Biochemist: The target is an ANK_REP_REGION domain-containing protein from Enterobius vermicularis, possibly just one domain: MEYYYGEQLTQYAEKGDLEGIRVLLEKHQEFDEERIEEAMKTALFAASRKGHTGIVKMLIDYGANVVSTDELEVILCC

The starting design is a 70-residue minibinder: PSASERAAQRLAELIEREASKLPPKERRELLRRAEWFKRNFKNMSKEERSDAIAEMFVMDVQAAEAVRRQ

Co-folded model of the target and the binder:
């Protein structure tokens, strides 16, 4: 299950399918944090290369690591 | 400064370092955006902050991609 999650996340990110991303991100709490972080980082670059800024924003909001996750939480918390 | 101010400053500094790898035009544009974010983030909503961060990241990645295509 975790093995396919990263591939699906990246495919949705490349296609620009924001709702597909939302559904997968809502499931990520059930998986290992390290594998989720890698999957989100890969999807983040894929969406960025295609210019899907809305998907990039959603990935960042869910903690995708553009910088330290802790720093993003501090910035977005307040 | 607050914890959020320090985090925003560190984010802007990281973006500025990444921008140094880019061609001159793209570097200047990304640096302007990073400086603007650093100056303005306190007046931005949570939504506006995440929008600005996403935009800067997209600018960086797309500029780096343009270099690769040459």

Where do they meet?

Structural biologist: On a largely helical surface. The binder's third helix sets Phe57 against target Leu44, Phe45, Ser48 and Val66, with binder Ala54, Val58 and Val61 packing alongside. Binder Glu47 and Asp51 form salt bridges with target Lys57, while the first helix rests on target Val67, Glu71 and Ile75. All structures and outcomes here are model predictions, so experiments might show otherwise.

Biochemist: Can you tell me whether p.Ser50Phe/p.Phe57Ala/p.Val61Glu improves the binder's affinity?

Structural biologist: No, predicted affinity drops sharply, and no reliable pose emerges. Alanine cannot fill the ring's place against target Leu44 and Phe45, glutamate brings charge beside that phenylalanine, and binder Phe50 cannot keep serine's hydrogen bond to target Asp61. Any of these could contribute.

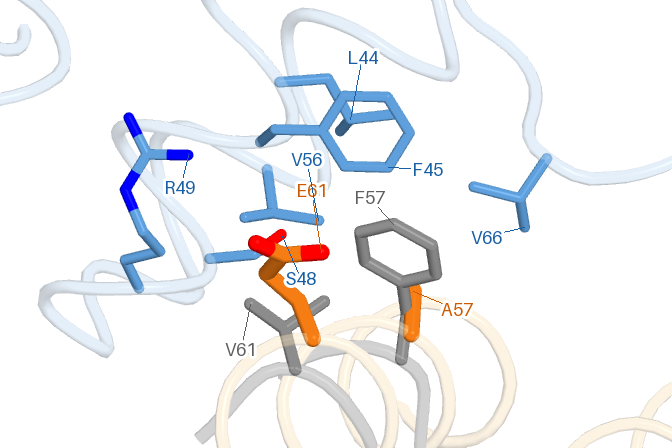
The p.Phe57Ala/p.Val61Glu replacements near target Leu44, Phe45 and Arg49, with old side chains gray, new ones orange and target residues blue. The close-ups each come from a single predicted structure, whose polar contacts are dashed; some don't hold up in repeat predictions, and the text doesn't count them.

Biochemist: Hypothetically, would p.Ala7Lys/p.Phe57Gln make binding worse or better?

Structural biologist: Better, by prediction, and this becomes the working design. In a shifted pose, binder Gln57 lies against target Leu44 and Val56, and binder Gln62 gains a hydrogen bond to the target's Arg49 backbone. Lys7 gives up alanine's contacts with target Glu71, Val74 and Ile75. The gain may come from the new seating.

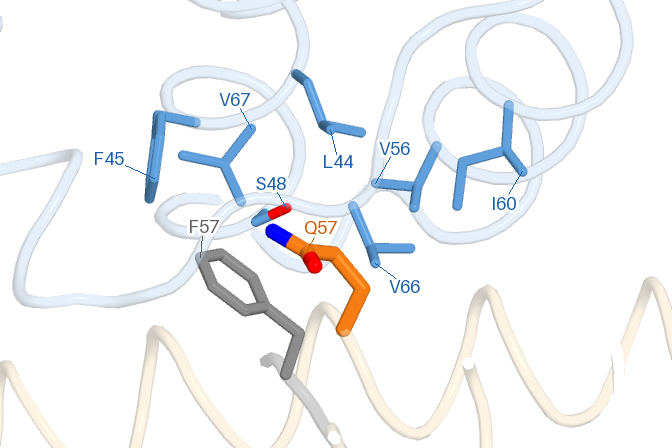
The p.Phe57Gln replacement near target Leu44, Phe45 and Val56, with the old binder laid onto the new pose.

Biochemist: Would ordering p.Arg17Tyr/p.Glu18Phe/p.Val58Ala give me a better binder?

Structural biologist: No, a far worse one is predicted, with no dependable pose. Tyrosine cannot reproduce the first helix's salt bridge from Arg17 to target Asp70, and alanine offers less surface than Val58 to target Thr53 and Val56.

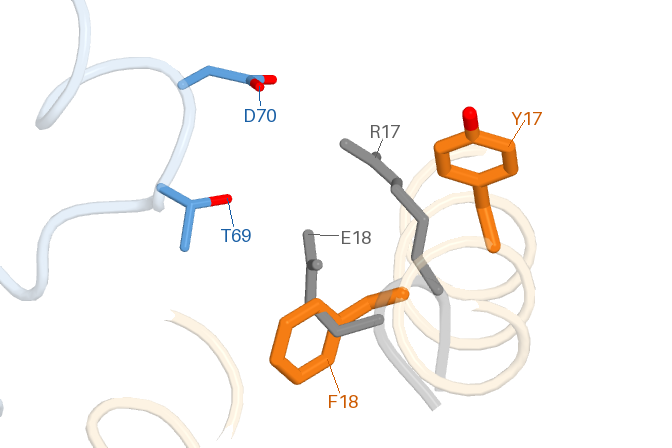
The p.Arg17Tyr/p.Glu18Phe replacements near target Thr69 and Asp70, overlaid on the earlier pose.

Biochemist: Does p.Glu18Gln/p.Gln62Trp/p.Glu65Tyr improve affinity?

Structural biologist: No, computed affinity falls steeply, and the placement is uncertain. Binder Gln62 and Glu65 both meet target Arg49 in the working design, and bulky aromatics may suit that polar edge poorly.

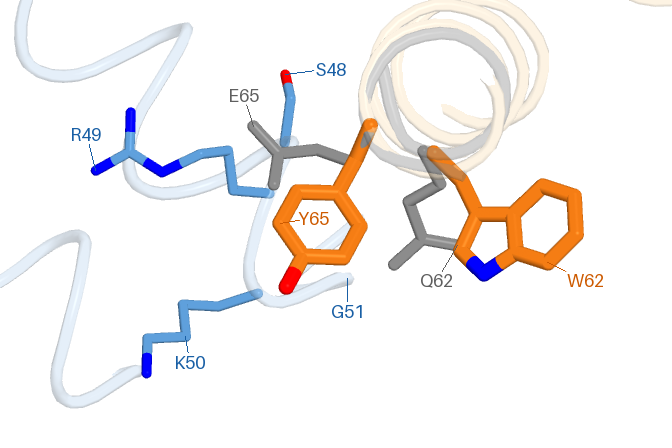
The p.Gln62Trp/p.Glu65Tyr replacements near target Arg49 and Lys50, overlaid on the earlier pose.

Biochemist: Would p.Ala54Asp/p.Ala64Trp make binding worse or better?

Structural biologist: Much worse in the model, which finds no convincing complex. Binder Ala54 nestles against target Val56 and Lys57, where aspartate may be too large or costly to desolvate. Tryptophan also adds bulk where binder Ala64 just grazes target Thr69.

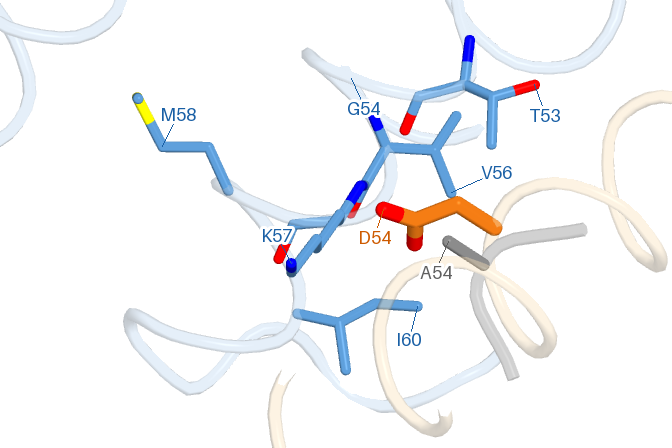
The p.Ala54Asp replacement near target Val56 and Lys57, overlaid on the earlier pose.

Biochemist: Would p.Ala54His/p.Gln62Trp give me a better binder?

Structural biologist: No, expect a far worse one, without a trustworthy pose. Histidine may crowd target Val56 and Lys57, while tryptophan probably forfeits glutamine's hydrogen bond to the target's Arg49 backbone.

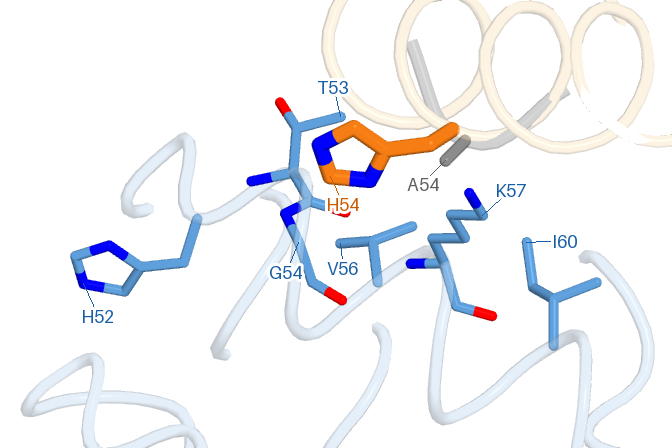
The p.Ala54His replacement near target Thr53, Val56 and Lys57, overlaid on the earlier pose.

Biochemist: Can you tell me whether p.Ala54Leu/p.Gln57His/p.Val58Ile improves affinity?

Structural biologist: No, predicted affinity drops greatly, and the docking is unresolved. These third-helix positions all touch target Val56 in the working design, so enlarging them together may hold the helix off the surface.

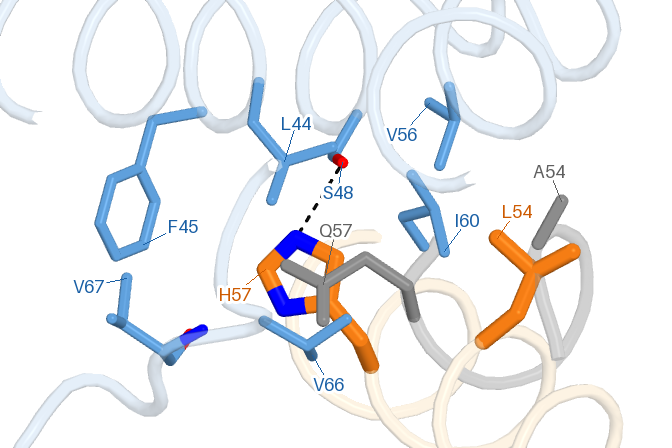
The p.Ala54Leu/p.Gln57His replacements near target Leu44, Val56 and Ile60.

Biochemist: Hypothetically, is binding worse or better with p.Val58His/p.Ala64His?

Structural biologist: Far worse, as computed, with no settled arrangement. Binder Val58 fits against target Thr53 and Val56, where a larger, polar ring may not, though His64 could share the blame.

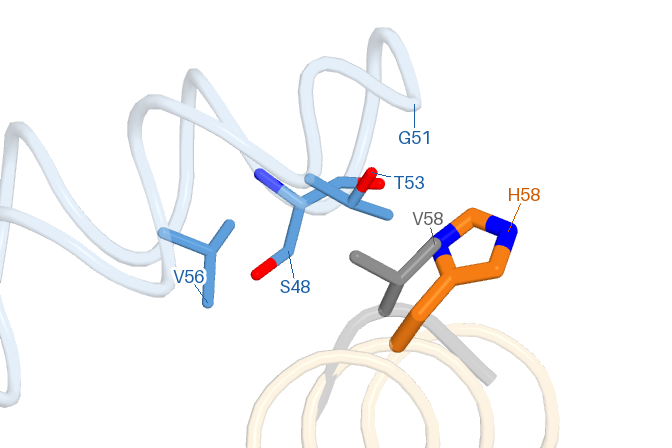
The p.Val58His replacement near target Ser48, Thr53 and Val56.

Biochemist: Would ordering p.Leu14His/p.Gln57Tyr/p.Ala64Lys get me a better binder?

Structural biologist: No, a worse one is predicted. The pose shifts, with binder Tyr57 keeping target Leu44 but trading Val56 for Ser48 and Leu76. Binder position 14 moves from target Ser68 to Cys77, and Lys64 finds no lasting partner. Binder Arg10 gains a salt bridge to target Glu73, so new contacts alone need not mean improvement.

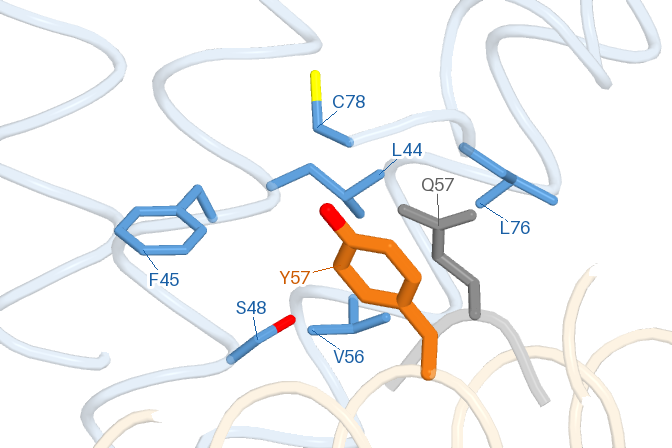
The p.Gln57Tyr replacement near target Leu44, Ser48 and Leu76, with the old binder laid onto the new pose.

Biochemist: Does p.Asp51Gln/p.Glu55Leu/p.Ala64His improve affinity?

Structural biologist: No, modelled affinity plunges, leaving no credible pose. Neutral glutamine cannot keep binder Asp51's salt bridge to target Lys57. That is a plausible cause, since binder Glu55 and Ala64 only skim the target, but it isn't isolated.

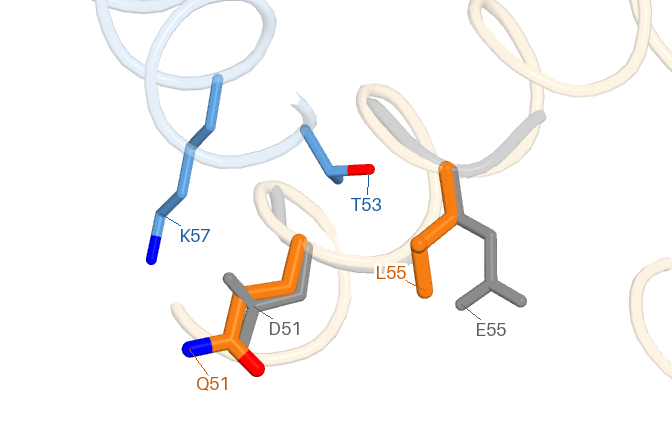
The p.Asp51Gln/p.Glu55Leu replacements near target Thr53 and Lys57, overlaid on the earlier pose.

Biochemist: Would p.Arg17Glu/p.Ile53Gly make binding worse or better?

Structural biologist: Much worse, by prediction. Reversing the charge at binder position 17 removes the salt bridge to target Asp70, and binder Leu11 loses target Val66. Gly53, like the isoleucine, only brushes target Ile60, but glycine may destabilize the third helix.

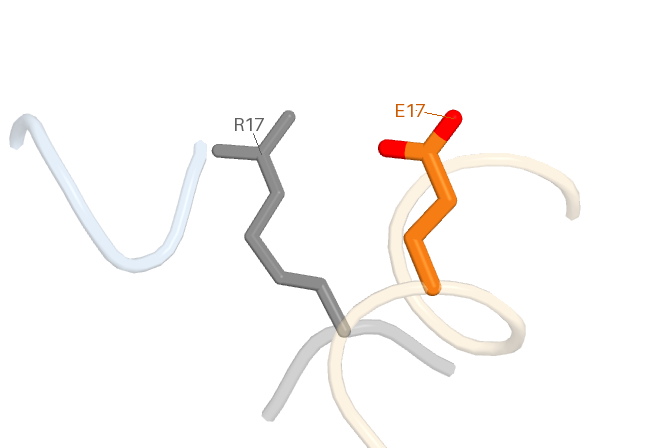
The p.Arg17Glu replacement, with the old binder laid onto the new pose and no target residue close enough to draw.

Biochemist: Would p.Ser50Ala/p.Gln57Asn give me a better binder than I have now?

Structural biologist: No, a roughly equivalent one in the model, so the working design stays. Binder Ala50 loses the hydrogen bond to target Asp61, while Asn57 leaves target Leu44, keeps Val56 and hydrogen-bonds to Ser48. The losses and gains may cancel.

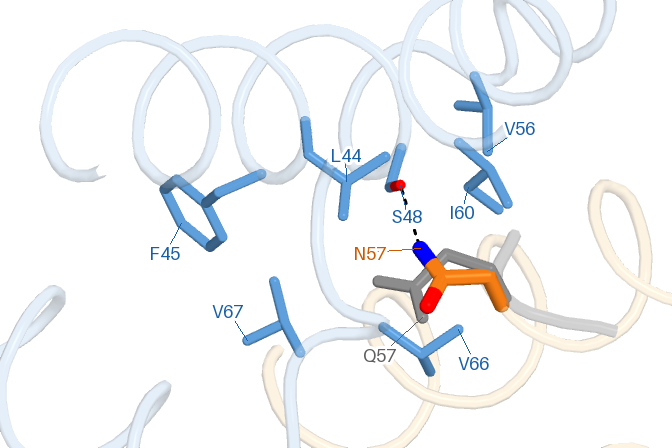
The p.Gln57Asn replacement near target Leu44, Ser48 and Val56.

Biochemist: Can you tell me whether p.Leu11Asp/p.Glu55Arg improves affinity?

Structural biologist: No, predicted affinity falls a long way, and the binder cannot be placed reliably. Binder Leu11 rests on target Val66, a hydrophobic partner that probably suits aspartate badly. Arg55 also reverses a charge near target Thr53.

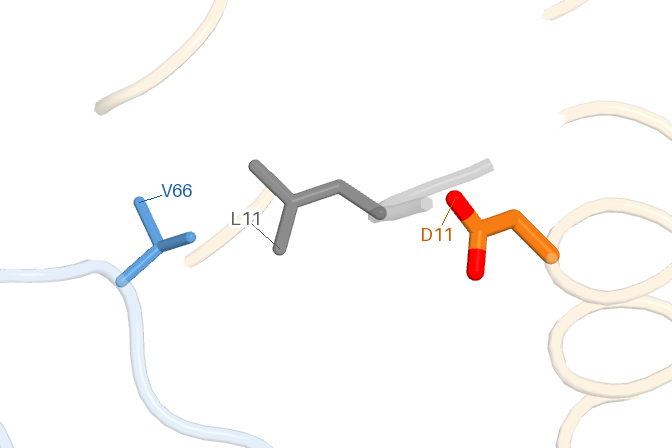
The p.Leu11Asp replacement near target Val66, overlaid on the earlier pose.

Biochemist: Hypothetically, would p.Leu14Phe/p.Glu18Gln/p.Ala64Ile bind worse or better?

Structural biologist: Far worse, as modelled. Binder position 14 moves from target Ser68 to Thr69, Gln18 stays marginal, and binder Ile64 gains packing against target Thr69 and Leu72. These contacts don't explain the drop.

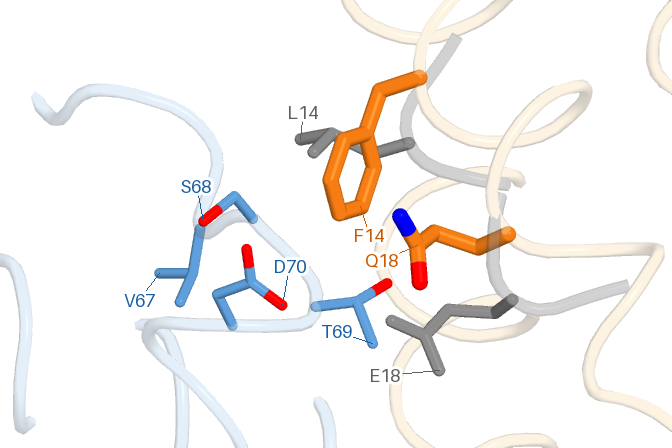
The p.Leu14Phe/p.Glu18Gln replacements near target Ser68 and Thr69, with the old binder laid onto the new pose.

Biochemist: Would ordering p.Lys7Arg/p.Glu65Ala give me a better binder?

Structural biologist: No, it is predicted to be about equivalent and isn't carried forward. Binder Arg7 reaches target Val66, whereas lysine has no stable partner, and Ala65 loses glutamate's contact with target Arg49. One may offset the other.

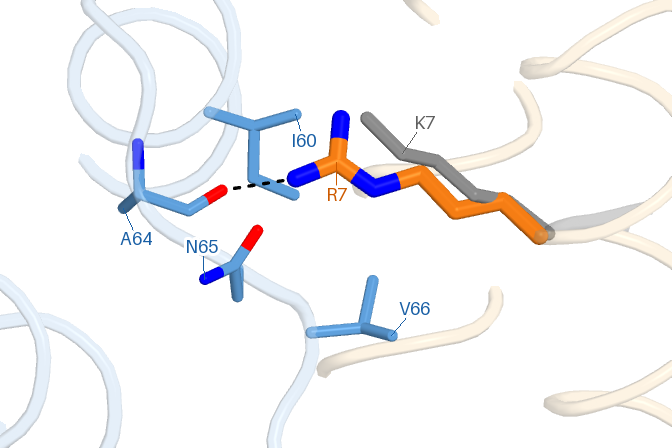
The p.Lys7Arg replacement near target Ile60, Asn65 and Val66.

Biochemist: Does p.Gln57His/p.Asp60Leu improve affinity?

Structural biologist: Yes, predicted affinity improves, making this the working design. The pose shifts, and binder His57 touches target Leu44, Val66 and Glu71, hydrogen-bonding to Ser48 and Glu71. Its ring can both pack and pair with polar groups. Binder Leu60 replaces a scarcely engaged acid with hydrophobic contact against target Ile75, and binder Leu14 reaches target Leu72. His57 also appears in the poor variant with Leu54 and Ile58, so its neighbors probably matter.

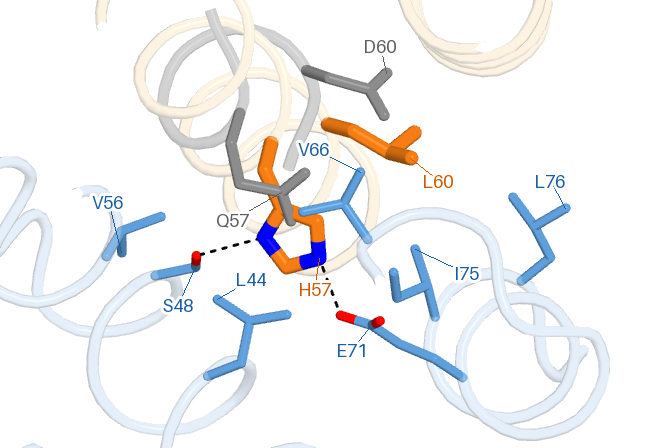
The p.Gln57His/p.Asp60Leu replacements near target Leu44, Ser48, Glu71 and Ile75.

Biochemist: Would p.Leu11Pro/p.Ser50Lys/p.Ile53Tyr make binding worse or better?

Structural biologist: Better, as computed, and all three join the working design. Binder Lys50 exchanges serine's hydrogen bond for a salt bridge with target Asp61 and lies along target Lys57 and Ile60. Tyr53's broader side chain covers target Val67 as well as Val66. Pro11 retains leucine's contact with target Val67, though proline usually strains a helix and may merely be tolerated. Binder Glu47 now sits near target Asp61, a possible repulsion.

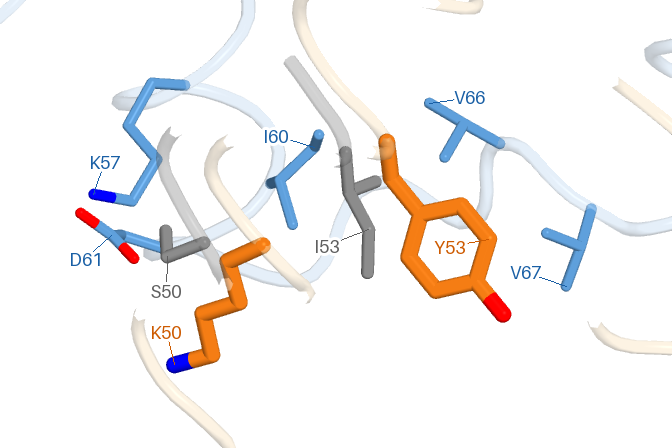
The p.Ser50Lys/p.Ile53Tyr replacements near target Lys57, Asp61, Val66 and Val67.

Biochemist: Would p.Tyr53Ile/p.Glu55His/p.Gln62Leu give me a better binder?

Structural biologist: No, expect a far worse one. Binder Leu62 touches target Arg49 but cannot make glutamine's hydrogen bonds to the backbone there and at Ser48. Binder Ile53 only grazes target Ile60 and Val66, and as the pose shifts, the first helix loses target Leu72 and Leu76. Each loss may contribute.

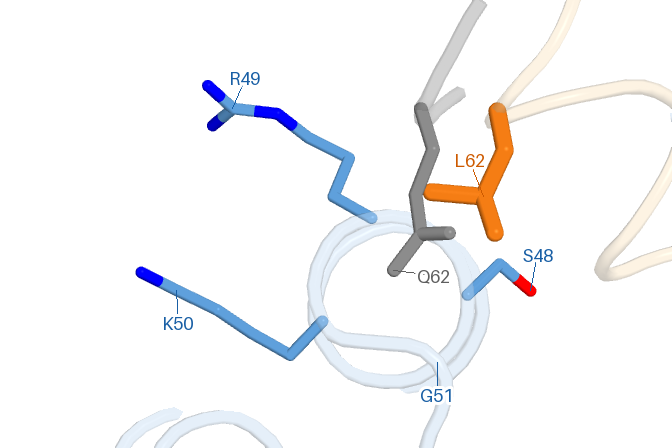
The p.Gln62Leu replacement near target Ser48 and Arg49.

Biochemist: Can you tell me whether p.His57Leu/p.Glu65Asp improves affinity?

Structural biologist: No, computed affinity drops sharply. Binder Leu57 meets target Leu44 and Val67 but lacks histidine's hydrogen bonds, and the shorter Asp65 loses the salt bridge to target Arg49. The pose shifts, again separating binder Leu14 from target Leu72 and Leu76. Hydrophobic packing apparently cannot replace those polar links.

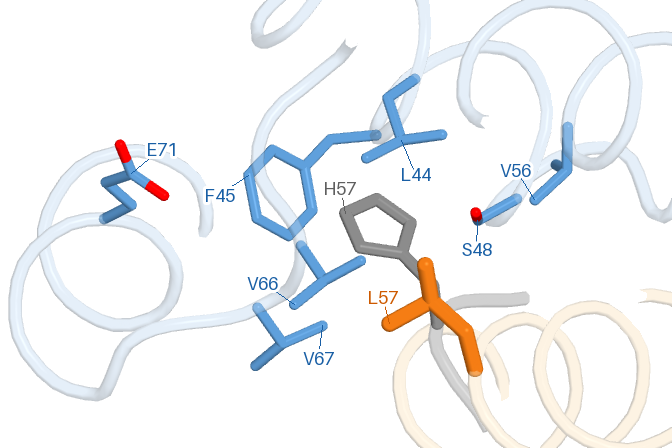
The p.His57Leu replacement near target Leu44, Ser48, Val67 and Glu71.

Biochemist: Which design is best overall?

Structural biologist: The one carrying p.Ala7Lys/p.Leu11Pro/p.Ser50Lys/p.Ile53Tyr/p.Phe57His/p.Asp60Leu, predicted to bind far better than the start, with a confidently modelled interface: PSASERKAQRPAELIEREASKLPPKERRELLRRAEWFKRNFKNMSKEERKDAYAEMHVMLVQAAEAVRRQ

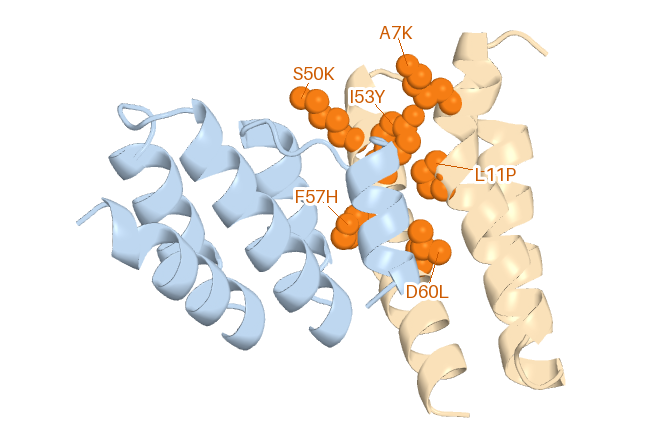
The whole final complex, target pale blue and binder pale orange, with side chains that differ from the start as orange spheres.

Biochemist: So what does this target want from a binder?

Structural biologist: The predictions favor a third helix that combines close packing with polar anchors. At its center, binder His57 packs while hydrogen-bonding to target Ser48 and Glu71. Around it, they favor small Ala54, compact Val58 and Val61, aromatic Tyr53 over target Val66 and Val67, and hydrophobic Leu60 against target Ile75.

Toward the ends, they favor complementary charges: binder Lys50 for target Asp61, and binder Glu47 and Asp51 for target Lys57. Binder Glu65 pairs with target Arg49, though an earlier variant tolerates alanine there. Binder Gln62 and Arg68 hydrogen-bond to the target backbone, while first-helix Leu14 covers target Leu72 and Leu76.

Because the replacements come in groups, individual preferences remain inferences. Still, the predictions favor avoiding larger residues at binder position 54, changes to Val58, glycine at 53, alanine or leucine at 57, acids at 11 or 61, and the loss of Asp51's charge or Gln62's amide.